Scientist: The target is dTTP/UTP pyrophosphatase from Lachnoclostridium phytofermentans.

Target sequence: MYQIVLASGSPRRKEILSQVGINFTVCVSNMEEITSETLPENIVMELSKMKAHDIAKQYETNTIIIGSDTIVAYKNQILGKPKNEDHAKEMLQLLSGVTHEVYTGVTVIIKNDSGEVEERTFFEISKVTVSDLTEEEIMDYIKSKEPMDKAGAYAVQGRFAAHVTRIEGDYYTIVGLPIARLYQEVKKFGIDLVKQM

Starting binder sequence: SAAEEVEAEAQALAAKFRAYLDRRPERDQGLTDALKKIQEEAFDFQMEKEGGGFRIIIGGPPGMSLADLSPRQQRVWKRLLELFKEFLAEQ

This is the structural model for those sequences.
């Protein structure tokens, strides 16, 4: 029987675990997380490792720690959160009418009852296609304030859904936690995440 | 706004890092000059508040791949990251 610890304060990741019926607690790292990796997949994997490892220091046995990190990428450019509304407009103009990629990295650390440790790191990619956006649509979306705390200046779960015309891959990767892949990877250790605690 | 406050903190941090580089030249003057040039021309970072700390991704200028840098510039970039991590640990 394992306690499950989410090493993330993200409301979206909390909602995904709750939706599946996984019992968990949240423990968020206070470390500065920094990477010089250049490939999006390596960036999200490294940052997910940093989060999971930092929190894992607090637990010795019978614990599963889950770290995750998500980025939006287009044409060799990593799109972070908008710095201001003008930047949000530029980012939305960049994504208008094109397909971009969302990467989510996950690290799972499993500490059993004798303190033996297993670790898995993986990533998933999904592609997101956005319709041609008018200036009015962009400005209306920015007025909602939804873009301002989101990578790529949008959230697929919110008002921007009206502008997402195609998703290739896992929807939950876009939201921030590839729950199906996570469940299957942990299952390889003989552990059913939804039956813990 | 929260985004504007984080950006102001990012700009202040970048300025402190530039001063840190000025105070701590490398033994090799050629490396010192290269670090300053890369910092001025290509160094940028995305900073986001996360938990009690910050999430920092260091990339080149918008629209520029790190693979477009020469092998020498890539080596200098790695050294710059090491110095930035040391600088952050002192903050």
């Amino acid at each position: 029987m394992y306690q499950i610890v989410l090493a993330s304060g993200s409301p979206r990741r909390k909602e995904i675990l709750s939706q599946v019926g996984i019992n968990f607690t949240v423990c968020v790292s206070n470390m500065e997380e920094i990477t010089s990796e250049t490939l999006p997949e390596n960036i999200v994997m490294e940052l997910s490792k940093m989060k999971a490892h930092d929190i894992a220091k607090q637990y010795e046995t019978n614990t599963i720690i889950i770290g995750s990190d998500t980025i939006v990428a287009y044409k060799n450019q990593i799109l972070g959160k908008p710095k201001n509304e003008d930047h949000a407009k530029e980012m939305l103009q960049l994504l208008s009418g094109v397909t971009h990629e969302v990467y989510t990295g996950v690290t799972v650390i499993i500490k059993n009852d004798s303190g033996e440790v297993e670790e898995r790191t993986f990533f998933e990619i999904s592609k997101v296609t956005v319709s041609d956006l008018t200036e009015e649509e962009i400005m209306d979306y920015i007025k909602s304030k939804e873009p301002m705390d989101k990578a790529g200046a949008y959230a697929v779960q919110g008002r921007f859904a009206a502008h997402v015309t195609r998703i290739e891959g896992d929807y939950y990767t876009i939201v921030g936690l590839p729950i199906a892949r996570l469940y299957q990877e942990v299952k390889k250790f003989g552990i059913d995440l939804v039956k813990q605690m | 706004s929260a985004a504007e406050e984080v950006e102001a903190e990012a700009q202040a941090l970048a300025a402190k890092f530039r001063a840190y580089l000025d105070r701590r030249p490398e033994r090799d003057q050629g490396l010192t000059d290269a670090l300053k040039k890369i910092q001025e021309e290509a160094f940028d970072f995305q900073m986001e508040k996360e938990g009690g700390g910050f999430r920092i991704i260091i990339g080149g200028p918008p629209g520029m791949s790190l693979a477009d840098l020469s092998p020498r510039q890539q080596r200098v970039w790695k050294r710059l990251l090491e110095l930035f991590k040391e600088f952050l640990a002192e903050q």

Every structure here, and every gain, loss or lack of change in binding, is computed rather than measured.

Take p.Lys49Tyr first. Binder Lys49, in the first strand, only grazes target Lys81. Is this variant predicted to be a stronger binder?

Colleague: No, it is predicted to be weaker, so the starting design remains the current lead. With tyrosine there is no reliable model of the complex. The ring may suit this site less than a flexible, charged chain, but lysine's faint contact doesn't explain the loss.

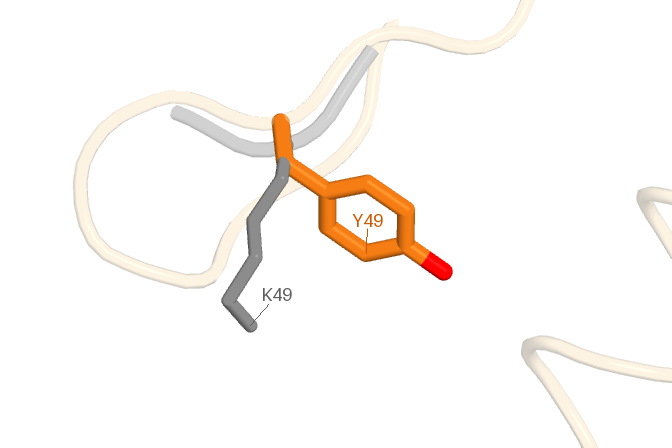
The p.Lys49Tyr swap, with the old side chain gray and the new one orange; target residues are blue in close-ups, but none is near enough to appear here. Dashes in these pictures mark polar contacts in a single prediction; a bond that most other predictions lack is treated as absent in the text.

Scientist: Binder Arg55, in the second strand, rests against target Leu47, forms a salt bridge with Asp69 and hydrogen-bonds to the Thr70 backbone, close to the target's positive Lys51. Should p.Arg55Trp bind worse than the current lead?

Colleague: Yes, it is expected to bind worse, so arginine stays. The variant's placement on the target is uncertain. Tryptophan cannot pair charges with Asp69, which probably hurts, and its rigid ring may fit poorly.

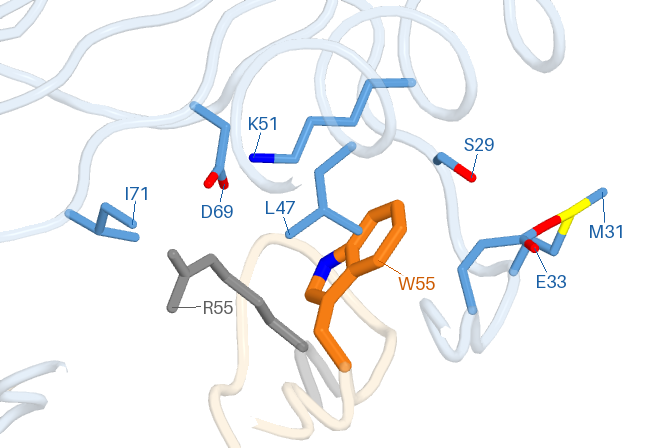
The p.Arg55Trp swap among target residues including Glu33, Leu47, Lys51 and Asp69.

Scientist: Binder Ala10, in the first helix, has no steady contact with the target. Imagine changing only that, with p.Ala10Arg. How would affinity compare?

Colleague: Predicted affinity is higher, and this variant becomes the current lead. Arg10 sits near target Lys83, a like charge, which hardly explains a gain. Elsewhere, binder Glu50 is no longer close to target Asp69, so relief of that repulsion might contribute.

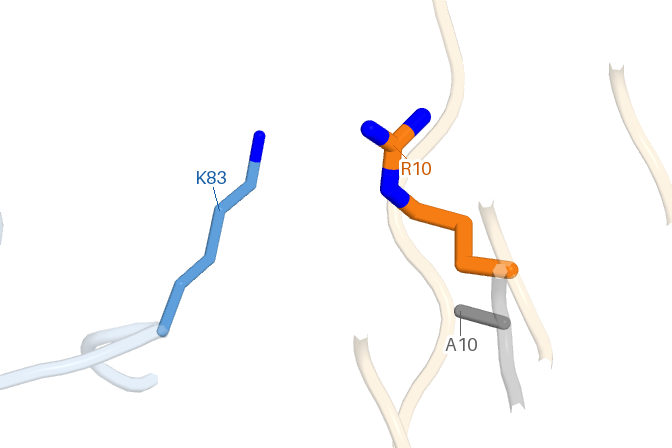
The p.Ala10Arg swap beside target Lys83.

Scientist: In the second strand, binder Ile56 makes backbone-to-backbone hydrogen bonds with target Glu33 and Thr35 and leans on Ile34. Does p.Ile56Gly make a stronger binder?

Colleague: No, a far weaker one is predicted, and we keep isoleucine. No dependable bound arrangement emerges. Glycine has no side chain to cover Ile34, and its flexibility probably loosens the strand that pairs with the target.

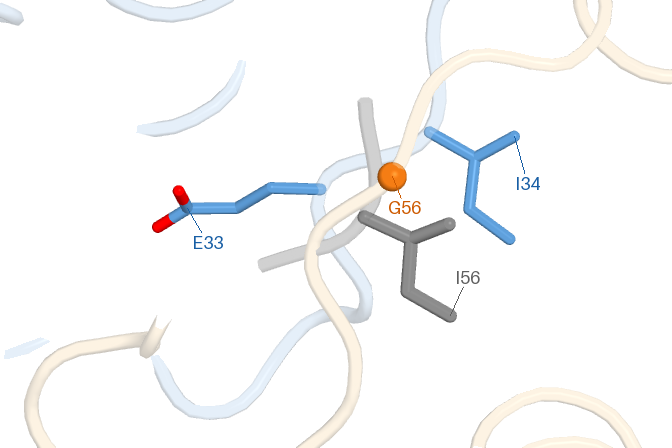
The p.Ile56Gly swap with target Glu33 and Ile34.

Scientist: Binder Gln46, in the first strand, touches target Ile78 and hydrogen-bonds to its backbone. In deciding what to keep, should we expect p.Gln46Arg to bind worse?

Colleague: Yes, far worse in the prediction, so it is set aside. Arginine still touches Ile78 but loses the hydrogen bond, and binder Glu50 is again near target Asp69. Glutamine's amide seems to have the reach and geometry that this piece of backbone needs.

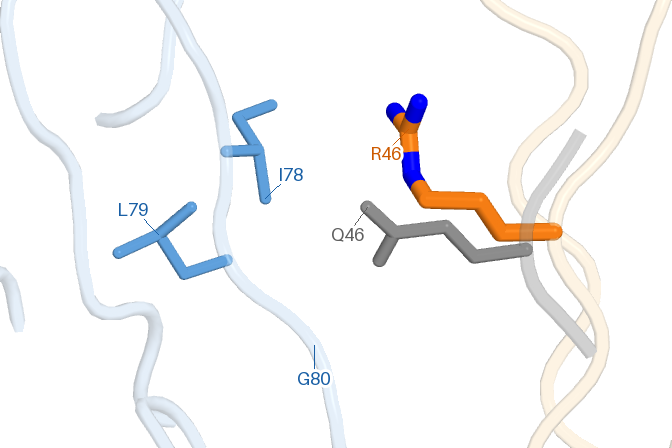
The p.Gln46Arg swap with target Ile78, Leu79 and Gly80.

Scientist: Back to binder Arg55, with its contacts to target Leu47, Asp69 and Thr70. If p.Arg55Lys is the only difference from the current lead, what happens to affinity?

Colleague: Computed affinity is roughly unchanged, and the lead stands. Lysine keeps the Leu47 contact and the Asp69 salt bridge and adds contact with target Glu33, but loses the Thr70 bond and lies near target Lys51. Elsewhere, binder Lys85 gains a hydrogen bond to target Ser36, binder Leu66 leaves target Thr38, and binder Glu50 nears Asp69. Taken with tryptophan, this suggests that a flexible, positive side chain is what matters.

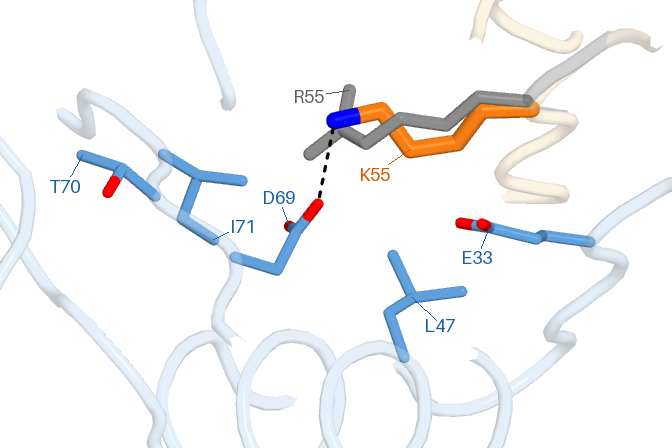
The p.Arg55Lys swap with target Glu33, Leu47, Asp69, Thr70 and Ile71.

Scientist: Binder Glu7, in the first helix, lies against target Lys83. Is the p.Glu7Leu variant a stronger binder?

Colleague: No, it is modelled as much weaker, so glutamate stays. The variant cannot be placed on the target with confidence. Removing a negative charge beside a positive lysine is a plausible cause.

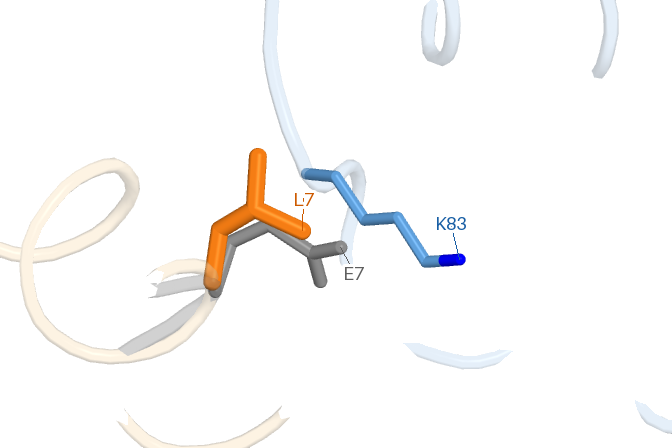
The p.Glu7Leu variant laid onto the earlier design's pose, beside target Lys83.

Scientist: Binder Gly59, in a loop, just brushes target Glu37 and Thr38. Should p.Gly59Val bind worse than the current lead?

Colleague: No, predicted binding is about the same, and we stay with glycine. Valine finds no lasting target contact, while binder Glu50 comes near target Asp69. The added side chain apparently has nothing to grip.

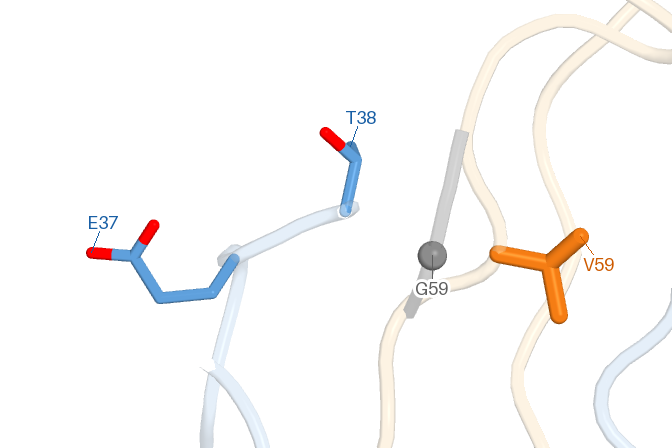
The p.Gly59Val swap near target Glu37 and Thr38.

Scientist: Imagine p.Glu7Phe, putting a ring where the binder's glutamate meets target Lys83. How would affinity compare with the current lead's?

Colleague: It is computed to be far lower, and the swap is dropped. Phenylalanine still lies against Lys83, and binder Arg55 gains packing against target Asp69. Since leucine and phenylalanine both lose heavily, hydrophobic contact seems no substitute for the negative charge.

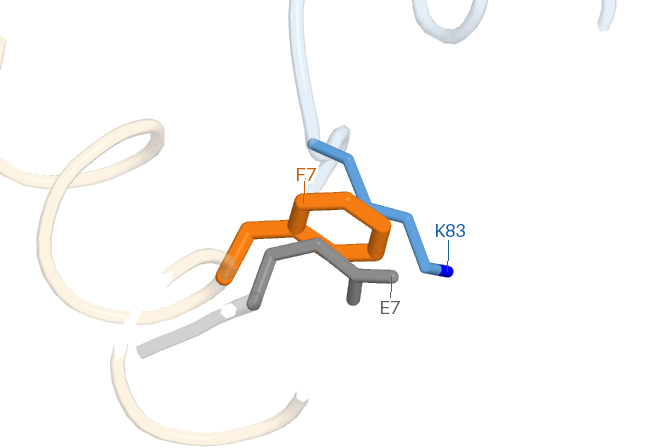
The p.Glu7Phe swap beside target Lys83.

Scientist: Then p.Ile56Leu replaces the binder isoleucine that lies on target Ile34 and pairs with the backbone of Glu33 and Thr35. Does it bind more strongly?

Colleague: No, predicted binding is far weaker, so Ile56 stays. Leucine keeps all those contacts, though binder Phe54 loses a backbone hydrogen bond to target Glu32. That seems little for so large a drop. Isoleucine branches next to the backbone and favors an extended strand, a property that both leucine and glycine may fail to match.

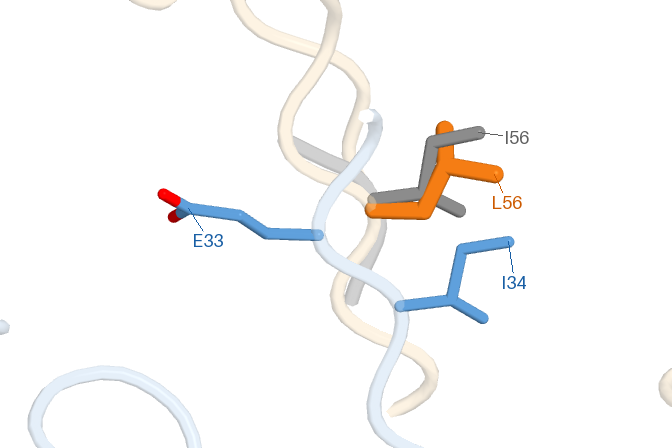
The p.Ile56Leu swap with target Glu33 and Ile34.

Scientist: Binder Gly60, in the loop after the second strand, makes only glancing contact with target Thr38. For choosing what to keep, should p.Gly60Phe bind worse?

Colleague: No, it is expected to bind better, and it joins Arg10 in the current lead. The ring settles against Thr38, which binder Leu66 no longer contacts. Binder Lys85 gains a hydrogen bond to target Ser36, although binder Glu50 nears target Asp69 again. Phenylalanine probably helps by covering surface that glycine cannot reach.

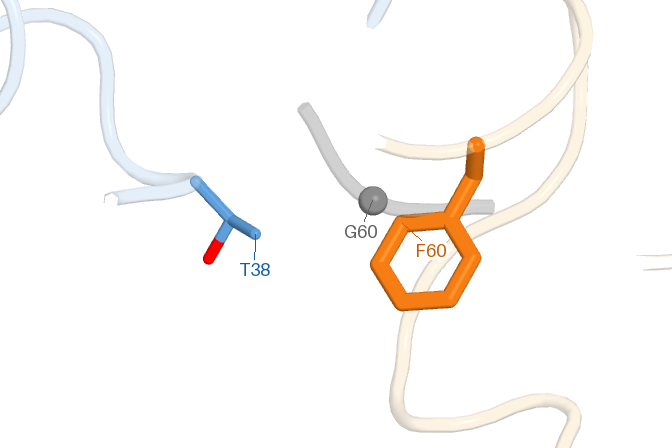
The p.Gly60Phe swap beside target Thr38.

Scientist: Binder Phe54, in the second strand, rests on target Glu32, and its backbone hydrogen-bonds to Glu32 and Glu33. Suppose only p.Phe54Arg is added. Where does affinity end up?

Colleague: At a comparable predicted level, so the lead keeps phenylalanine. Arginine preserves those contacts and adds a salt bridge to Glu32. However, binder Glu50 loses packing against target Lys51, and binder Gly52 loses a backbone bond to target Ser29. These changes may cancel, or the backbone may do most of the work at this position.

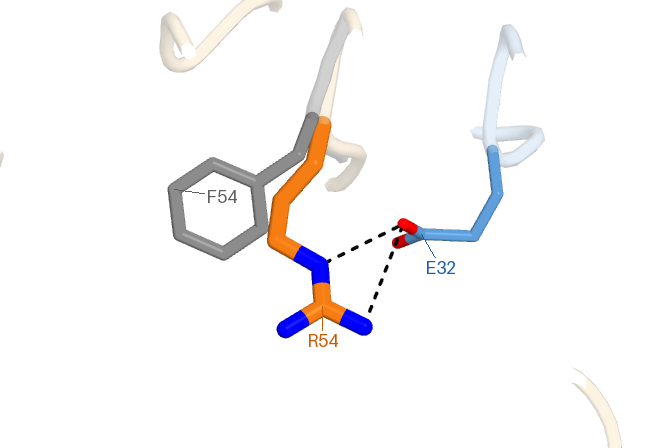
The p.Phe54Arg swap beside target Glu32.

Scientist: Binder Arg10, in the first helix, still sits near the like charge of target Lys83. Is p.Arg10Tyr a stronger binder?

Colleague: No, it is predicted to be far weaker, and arginine is retained. There is no trustworthy model of how this variant binds. Arginine outdoes both alanine and tyrosine, perhaps by supporting the binder's own helix, but its target contacts don't say why.

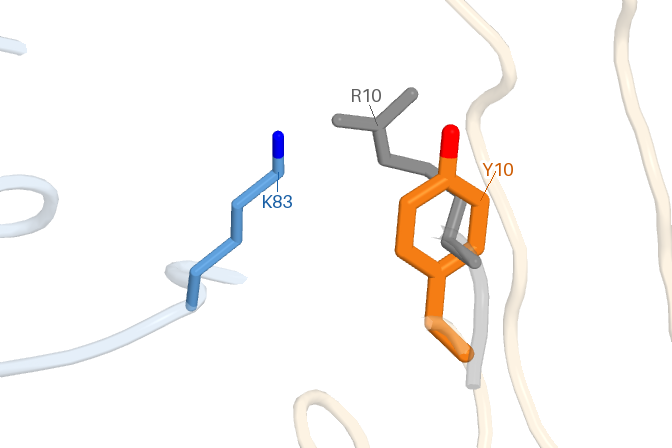
The p.Arg10Tyr swap beside target Lys83.

Scientist: Return to binder Lys49, in the first strand, which scarcely reaches target Lys81. Should p.Lys49Arg bind worse than the current lead?

Colleague: No, about as well by prediction, and lysine stays. Arginine makes no consistent target contact. Given the loss with tyrosine, this position may prefer a long, positive side chain for reasons other than direct contact.

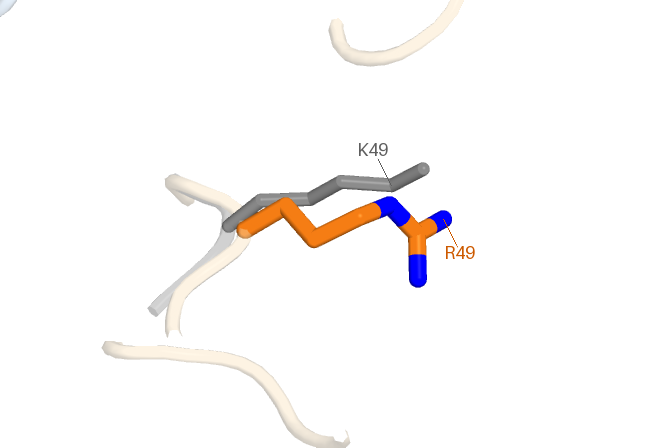
The p.Lys49Arg swap, with no target residue close enough to be drawn.

Scientist: Binder Ala3, early in the first helix, lightly brushes target Pro82, Lys83 and Met148. Picture the current lead with just p.Ala3Gln added. How does affinity compare?

Colleague: Modelled affinity is much the same, so the swap isn't carried forward. Glutamine lies against target Lys81 instead, apparently trading a few marginal contacts for another of similar worth.

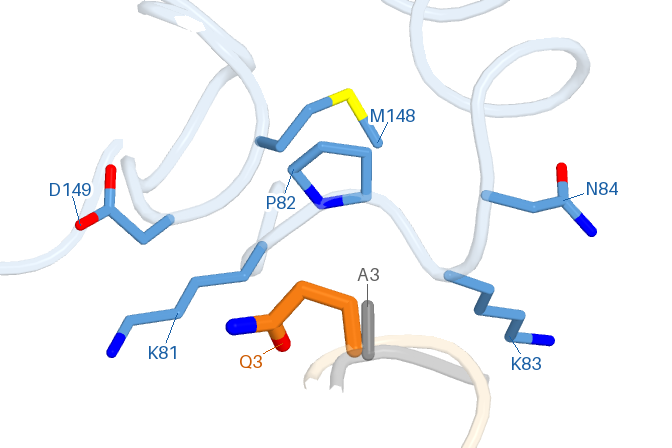
The p.Ala3Gln swap among target residues including Lys81, Pro82, Lys83 and Met148.

Scientist: Binder Leu81, in the third helix, presses against target Ser36. Is the p.Leu81Ala variant a stronger binder?

Colleague: Yes, it is predicted to be stronger and becomes the current lead. Alanine hardly reaches Ser36, but binder Lys85 now packs against that serine, and binder Trp77 against target Thr38. Binder Glu50 loses packing against target Lys51. The smaller side chain probably lets its helix neighbors settle onto this polar target loop.

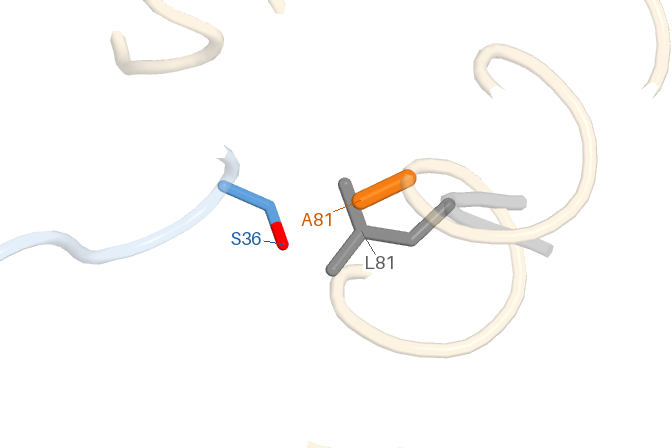
The p.Leu81Ala swap beside target Ser36.

Scientist: Which design comes out best overall?

Colleague: The one carrying p.Ala10Arg + p.Gly60Phe + p.Leu81Ala. It is predicted to bind far better than the start, and its interface is modelled with confidence.

Final binder sequence: SAAEEVEAERQALAAKFRAYLDRRPERDQGLTDALKKIQEEAFDFQMEKEGGGFRIIIGFPPGMSLADLSPRQQRVWKRLAELFKEFLAEQ

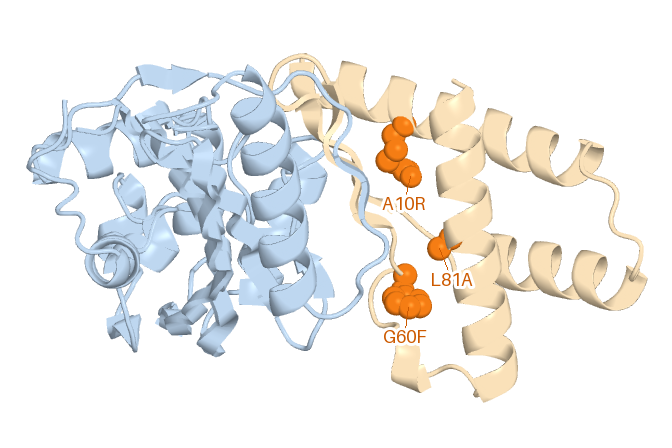
The whole final complex, with the target pale blue, the binder pale orange and the side chains that differ from the start as orange spheres.

Scientist: So what does this target want from a binder?

Colleague: The predictions favor a strand that pairs with the backbone of target Glu33 and Thr35, here through binder positions 54, 56 and 58. Isoleucine is preferred at 56, against target Ile34, while 54 accepts phenylalanine or arginine. Position 55 suits a flexible, positive side chain reaching target Asp69. Binder Ile57 covers target Ile43 and Leu47, though no swap tests it.

Along the target's stretch from Ile78 to Lys83, they favor binder Gln46 for its hydrogen bond to the Ile78 backbone, and binder Glu7, which forms a salt bridge with Lys83 in the final model. Arginine is preferred at binder position 10, for unclear reasons. Around target Ser36 and Thr38, they favor a ring at binder position 60 and a small residue at 81.

The predictions argue against hydrophobic replacements for binder Glu7, glycine or even leucine at 56, arginine at 46, tryptophan at 55, and tyrosine at 10 or 49.